Shaping a minibinder against a bacterial 3-hydroxyacyl-CoA dehydrogenase

We start with a 71-residue minibinder that lays two helices against its target, a bacterial 3-hydroxyacyl-CoA dehydrogenase. Every structure and outcome I describe is a computed prediction, plausible but untested by experiment.

The target sequence: MTAATKSYTAPLVAPPMKVIEEWIDYNGHMNMAFYNTVFDKAVDALFMDVGISEDYVTKELASVFTAEIHVTYAQELSLHDPIKVTCQLLDFDAKRIHMFLEMYHAEEGYLAATMEQIGIHVSMESRRSAVMPDWVLAELQALKDAHKELPIKPQVGRVIGIPKKSAGATSA

The starting binder: SAELRELKKRLRTAMRLLMKLLREQAEKGAGNMSYLDRQIMKEYIKAIKILIKRIARQEAADASGDGDDDN

Predicted starting complex, target first:
Amino acid sequence: MTAATKSYTAPLVAPPMKVIEEWIDYNGHMNMAFYNTVFDKAVDALFMDVGISEDYVTKELASVFTAEIHVTYAQELSLHDPIKVTCQLLDFDAKRIHMFLEMYHAEEGYLAATMEQIGIHVSMESRRSAVMPDWVLAELQALKDAHKELPIKPQVGRVIGIPKKSAGATSA
Amino acid sequence: SAELRELKKRLRTAMRLLMKLLREQAEKGAGNMSYLDRQIMKEYIKAIKILIKRIARQEAADASGDGDDDN
């Protein structure tokens, strides 16, 4: 069977994007909902890199569907601002892909938002989760290996809630 | 051509699966389609659009003599 054929940057960087007028709200800043649109475009680019493209959908009759996201909003973006989105593969198994994305102002360098996502591979025929092909799993393994030295950012695994005082701080 | 026949088979399969989903929703879900089923429906529709375009491209390629299955 196939082994991975690609090498990957760490993190992945989506194709450049720019804030467009359709994304701007009354106050002249990018509407919160369109941050998710930008993230979704970046996730599509990751899937294309590992072979889950439009050709994959028509040939395998399967795709990766978003099951859960966690988004944090840090700073506003304005019309025409250049956007850089990075993607870090956190983990995967036979059916699921766990990733963390960061959205930056591409010139000023500040962090605008983050997104942690779980995708699930689903057979369109059964409409149930399904194992990814071995060749896709091989690419995901190569991607995971390329990303293994990346730091895990503090937003990963965060539960939405009102923070409580740390009971265990400095106890060990 | 073998390529064209495969594409048409994929198109028929995608159309059948979409119709199955819609029929099931009409019969049992006098209410709302689930979020996942709606997303899968969107993927069926996207796949159909892609396959129609590829069939047209393959028909043009076969007509120009690129394939073994030319007239």

Along the binder's first helix, R10, T13, L17 and L21 rest against the target's K59, L61, E125 and R127, respectively. On its second helix, Q39, I40 and E43 gather around target F65, while E43 and Y44 meet target M124. Further along, binder I50 and L51 touch the target's E54 and T58. Salt bridges join binder E24 and D37 to target R127, and binder R54 to target D55.

We begin with E43L and Y44L, in the second helix. The predicted verdict on binding: improved. L43 keeps the glutamate's contacts with target F65 and M124, and L44 stays against M124, giving up the tyrosine's hydrogen bond to its backbone. Binder L36 also reaches target V122. Leucines plausibly suit this greasy patch better than polar groups, though I cannot credit either alone. Both are carried forward.

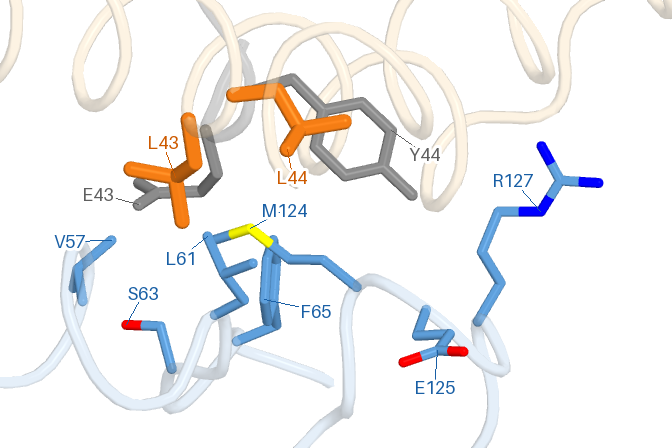
E43L and Y44L near target F65 and M124, with old side chains gray, new ones orange and target residues blue. Each close-up shows one of several predicted models, with close polar atoms joined by dashes; some don't hold up in repeat predictions, and the text doesn't count them.

Next is T13R, in the first helix. As I read the prediction, it is a gain for binding. Threonine simply touches target L61. Arginine keeps that contact, hydrogen-bonds to the backbone of target K59 and forms a salt bridge with target E125, so its length and charge both seem useful. R13 joins the best design so far.

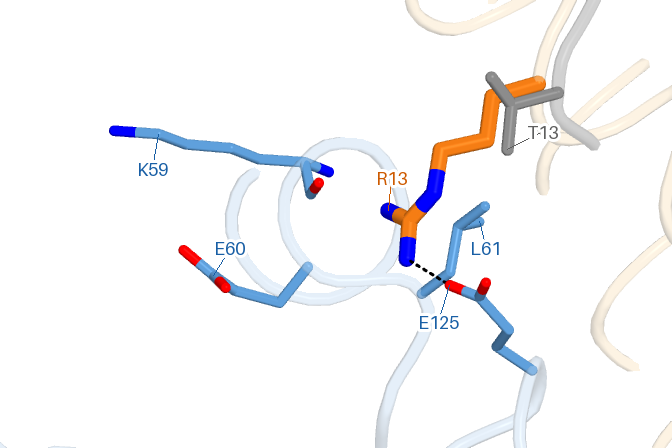
T13R beside target K59, L61 and E125.

With R13I in the first helix and A47Y in the second, the modelled complex appears far less stable than the best design so far. Isoleucine still touches target L61 but loses the arginine's polar bonds. Tyrosine presses against target E54, V57 and T58, where alanine only grazed the surface. Lost bonds, crowding or both could be responsible, and we keep neither substitution.

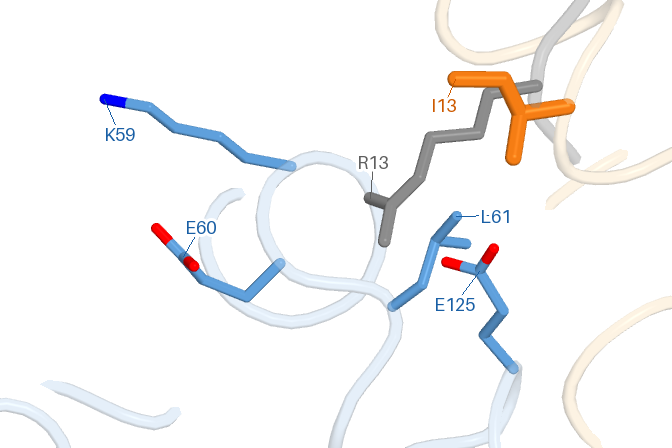
R13I beside target K59, L61 and E125.

Now take E24D in the first helix with L43A in the second. The computed verdict: binding improves. Aspartate preserves the salt bridge to target R127 and also nestles against that residue. Alanine touches target F65 and M124 as leucine did, and binder I40 now reaches target V122. Shorter side chains may let the helices settle closer. The pair goes into the best design so far.

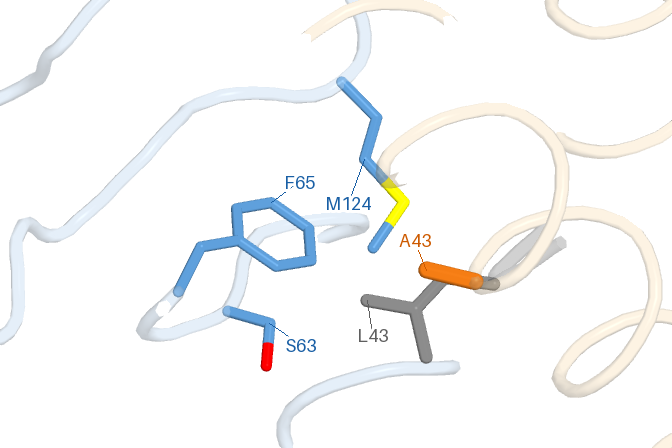
L43A beside target S63, F65 and M124.

A2K sits at the start of the first helix, and I read it as a non-event for predicted binding. Neither alanine nor lysine makes lasting contact with the target, which probably explains the indifference. We keep A2.

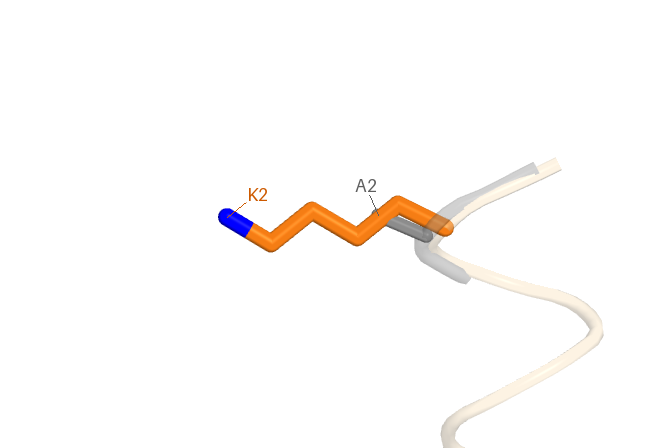
A2K, with no target residue near enough to draw.

Carrying Y35W and I40V in the second helix, the modelled complex appears about as stable as the best design so far. Either ring at binder position 35 only brushes target T66. Valine loses isoleucine's contact with target V122 but holds on to F65, M124 and R127, so a slightly smaller hydrophobic residue seems tolerable. Neither is adopted.

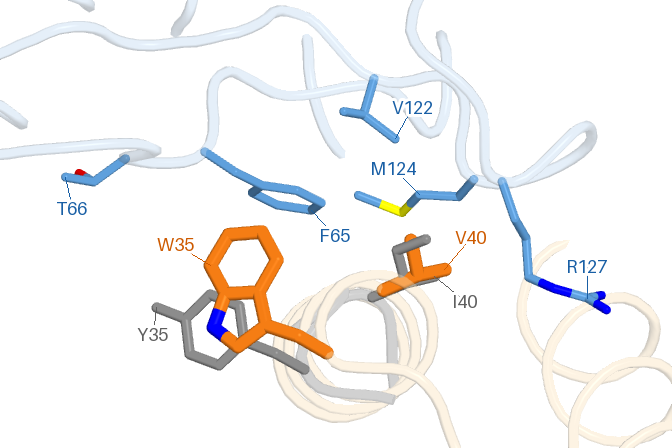
I40V and Y35W among target F65, T66, V122, M124 and R127.

The next candidate pairs R10Q in the first helix with D37Y in the second. The verdict on predicted binding: worsened. Binder R10 has by now acquired a salt bridge to target D55 and a hydrogen bond to target T58, whereas glutamine keeps only the contact with target K59. Tyrosine, meanwhile, gives up the aspartate's salt bridge to target R127. Either missing charge pair could matter, and both substitutions are dropped.

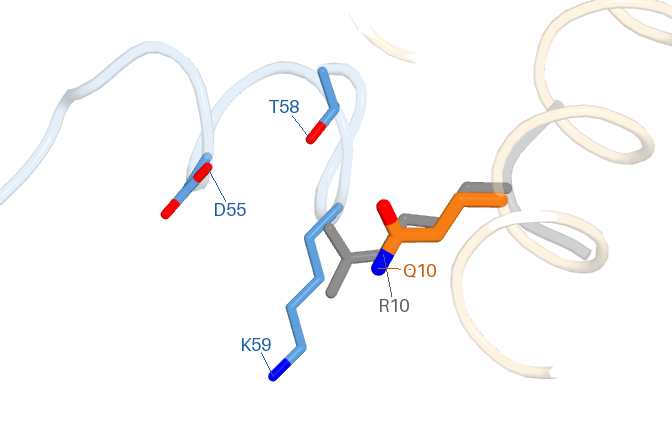
R10Q facing target D55, T58 and K59.

What about L17A in the first helix with Y35F in the second? To my eye, the prediction is a draw for binding. Alanine retains target E125 but loses leucine's reach to L61 and M124, and phenylalanine loses the tyrosine's faint touch on target T66. Binder R13 gains hydrogen bonds to the target backbone at K59 and E60, which may compensate. The best design so far stands.

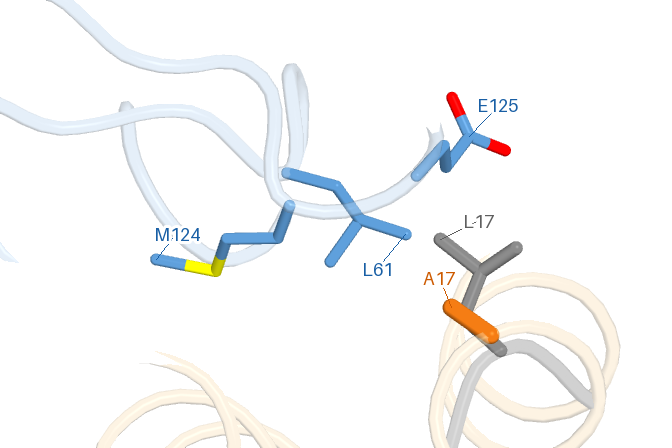
L17A beside target L61, M124 and E125.

With A43I and L51H, both in the second helix, the computed complex looks much less stable than the best design so far. Isoleucine meets target F65 and M124 just as alanine does. Histidine stays on target T58 and adds a hydrogen bond to its backbone. Elsewhere, binder R10 loses its bond to T58, and binder I40 leaves target V122. I suspect that the new shapes disturb a close fit. We keep neither.

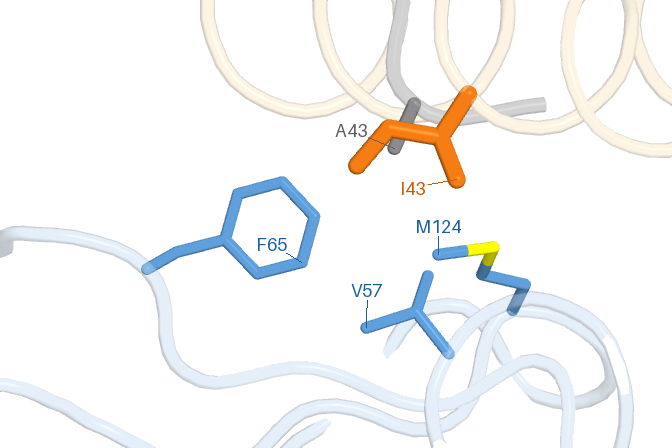
A43I beside target V57, F65 and M124.

Now R10D in the first helix, with L44I in the second. The modelled verdict: binding worsens. Aspartate forms a salt bridge with target K59 but surrenders the arginine's bonds to target D55 and T58. Isoleucine, like leucine, touches target M124. The contacts point toward the charge reversal, although this pair cannot establish that. Both are set aside.

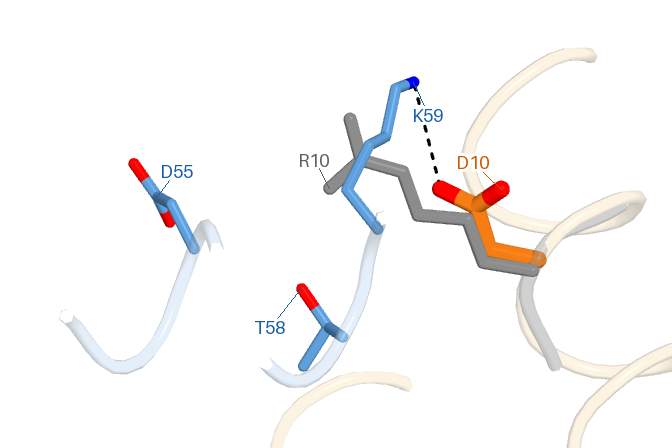
R10D facing target D55, T58 and K59.

Here is Y35W on its own. The way I see it, predicted binding hardly moves. Tryptophan skims target T66 as tyrosine does, so the larger ring apparently finds nothing more to grip. Y35 stays.

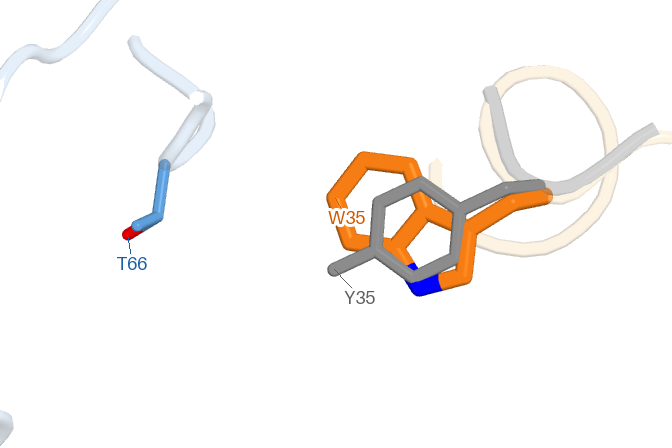
Y35W near target T66.

Carrying K20Q in the first helix and I40K in the second, the complex is predicted to be far less stable than the best design so far. The binder has no reliable placement, so I cannot describe new contacts. Beforehand, K20 sits near the like charge of target R127, and I40 lies among target F65, V122, M124 and R127. A lysine in that largely greasy site, beside an arginine, is my suspect. Neither substitution is kept.

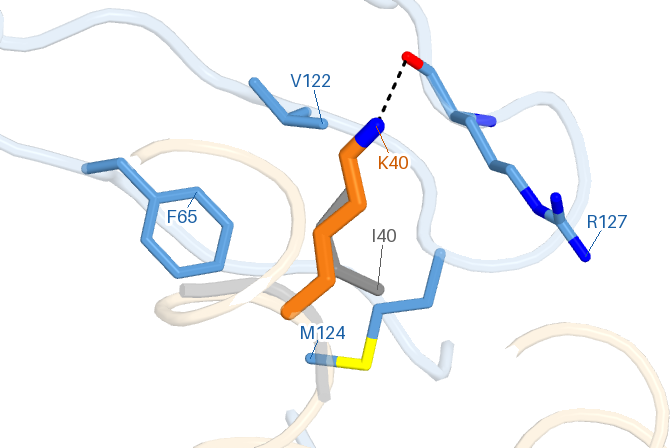
I40K with target F65, V122, M124 and R127.

Consider R10D with L17K, both in the first helix. The verdict on expected binding: much worse. Aspartate again trades bonds to target D55 and T58 for a salt bridge to K59. Lysine pairs with target E125 but abandons leucine's contacts with target L61 and M124. The new salt bridges apparently do not repay what is lost, so we leave both behind.

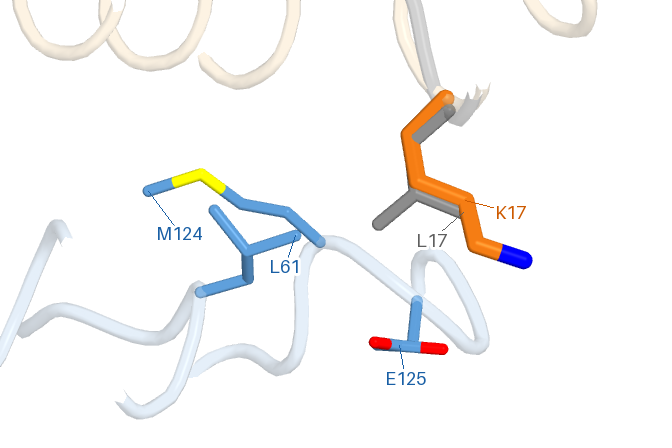
L17K beside target L61, M124 and E125.

Staying on the first helix, we try R10Y with L21D. I read the prediction as a large loss for binding. No trustworthy arrangement emerges, so we can reason only from the old contacts. Tyrosine cannot replace the arginine's salt bridge to target D55, and aspartate removes a leucine that leans on target R127. The blame cannot be divided, and neither goes forward.

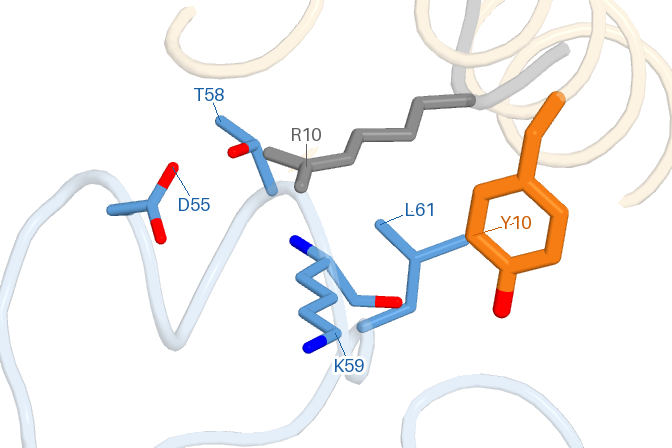
R10Y laid onto the earlier design's pose, near target D55, T58, K59 and L61.

With R10K in the first helix and L44F in the second, the modelled complex appears far less stable than the best design so far. Lysine keeps the charge but merely grazes target T58, without the arginine's bonds. Phenylalanine still meets target M124, yet binder L17 loses target L61 and M124. A shorter reach, a bulkier ring or both may unseat the first helix. We retain R10 and L44.

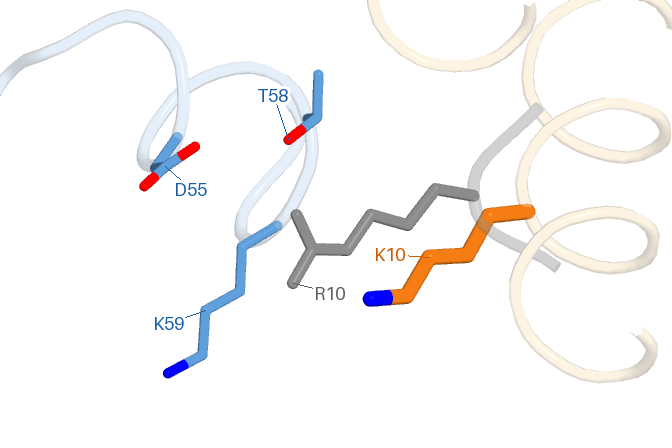
R10K facing target D55, T58 and K59.

Now L51Y alone, in the second helix. The computed verdict on binding: sharply worsened. Tyrosine keeps leucine's contact with target T58 and adds a hydrogen bond to its backbone. But binder R10 loses its bonds to target D55 and T58, and binder L17 loses target M124. As with the histidine candidate, a ring here seems to gain a bond at R10's expense. L51 stays.

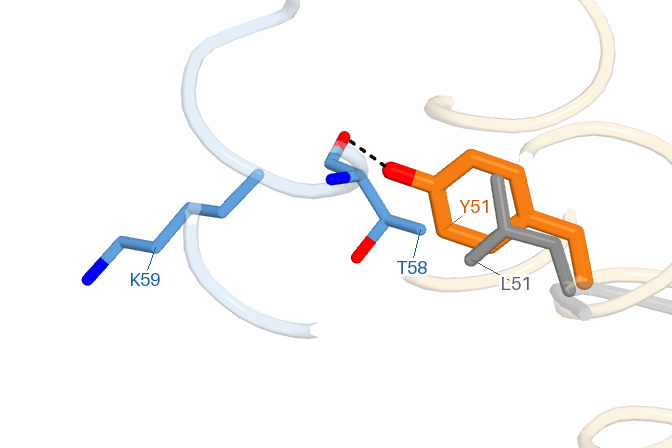
L51Y beside target T58 and K59.

Take K20E in the first helix with L36I in the second. As I see it, predicted binding is essentially unchanged. Glutamate removes a like charge near target R127 but scarcely engages it, and binder D37 loses its salt bridge there. Isoleucine has a lighter touch on target V122 than leucine, while binder Y35 gains a hydrogen bond to the backbone of target T66. These effects may cancel, and the pair is not adopted.

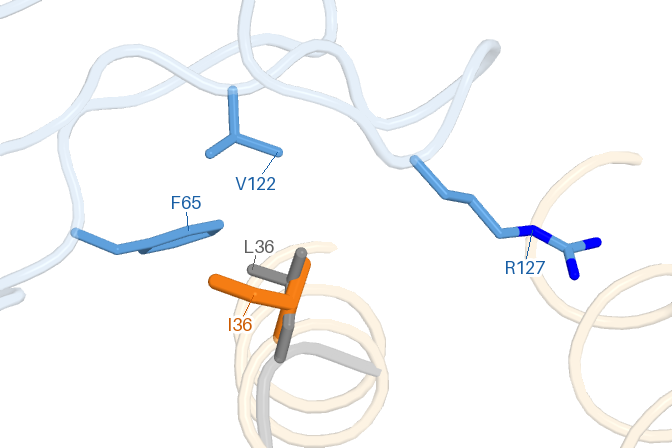
L36I near target F65, V122 and R127.

Carrying R10K and L17W in the first helix, the predicted complex looks far less stable than the best design so far. Its geometry is too uncertain for contacts to explain why. Tryptophan may be too large for leucine's place among target L61, M124 and E125, and lysine may again miss the arginine's bonds. We keep neither.

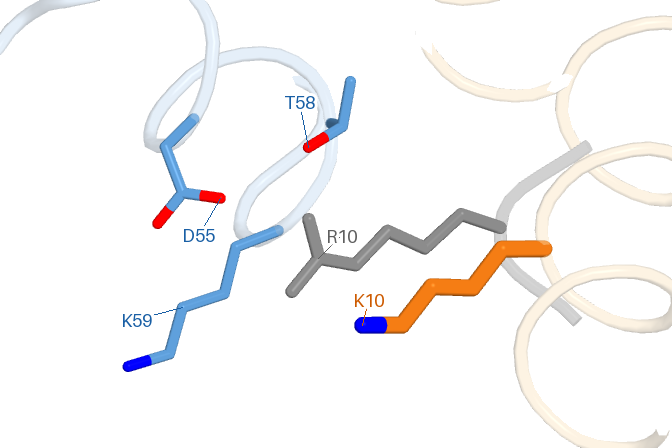
R10K near target D55, T58 and K59.

The best design overall therefore carries T13R, E24D, E43A and Y44L. It is predicted to bind far better than the start, with a confidently modelled interface.

Its sequence: SAELRELKKRLRRAMRLLMKLLRDQAEKGAGNMSYLDRQIMKALIKAIKILIKRIARQEAADASGDGDDDN

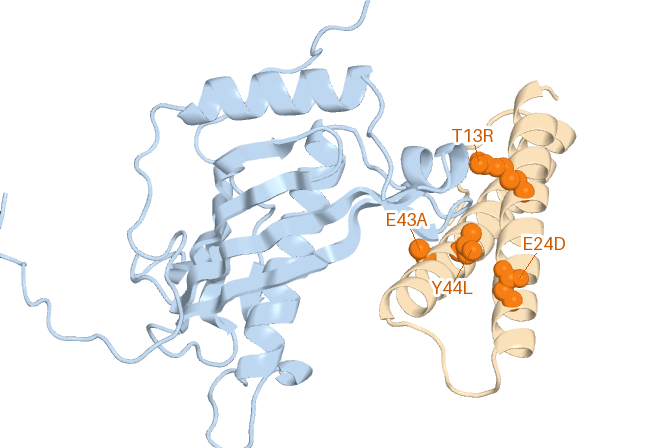
The whole final complex, with the target pale blue, the binder pale orange and side chains that differ from the start as orange spheres.

So what does this target want? The predictions favor a hydrophobic center over target L61, F65, V122 and M124, supplied by binder L17, L36, I40, A43 and L44. Small or medium aliphatic side chains suit it, and candidates with alanine at 17 or valine at 40 hold level. Around that center, they favor matched charges: binder R10 and R54 for target D55, binder R13 for target E125, and binder D24 and D37 for target R127. Leucine suits binder position 51, against target T58, while binder positions 2 and 35 seem indifferent to the substitutions tried.

The predictions argue against tyrosine at binder position 51. More tentatively, since these substitutions come in pairs, they discourage replacing the binder's R10 or R13, putting lysine at 17 or 40, and adding bulk at 17, 43, 44 or 47. They favor preserving the close fit over adding a hydrogen bond or salt bridge that disrupts it.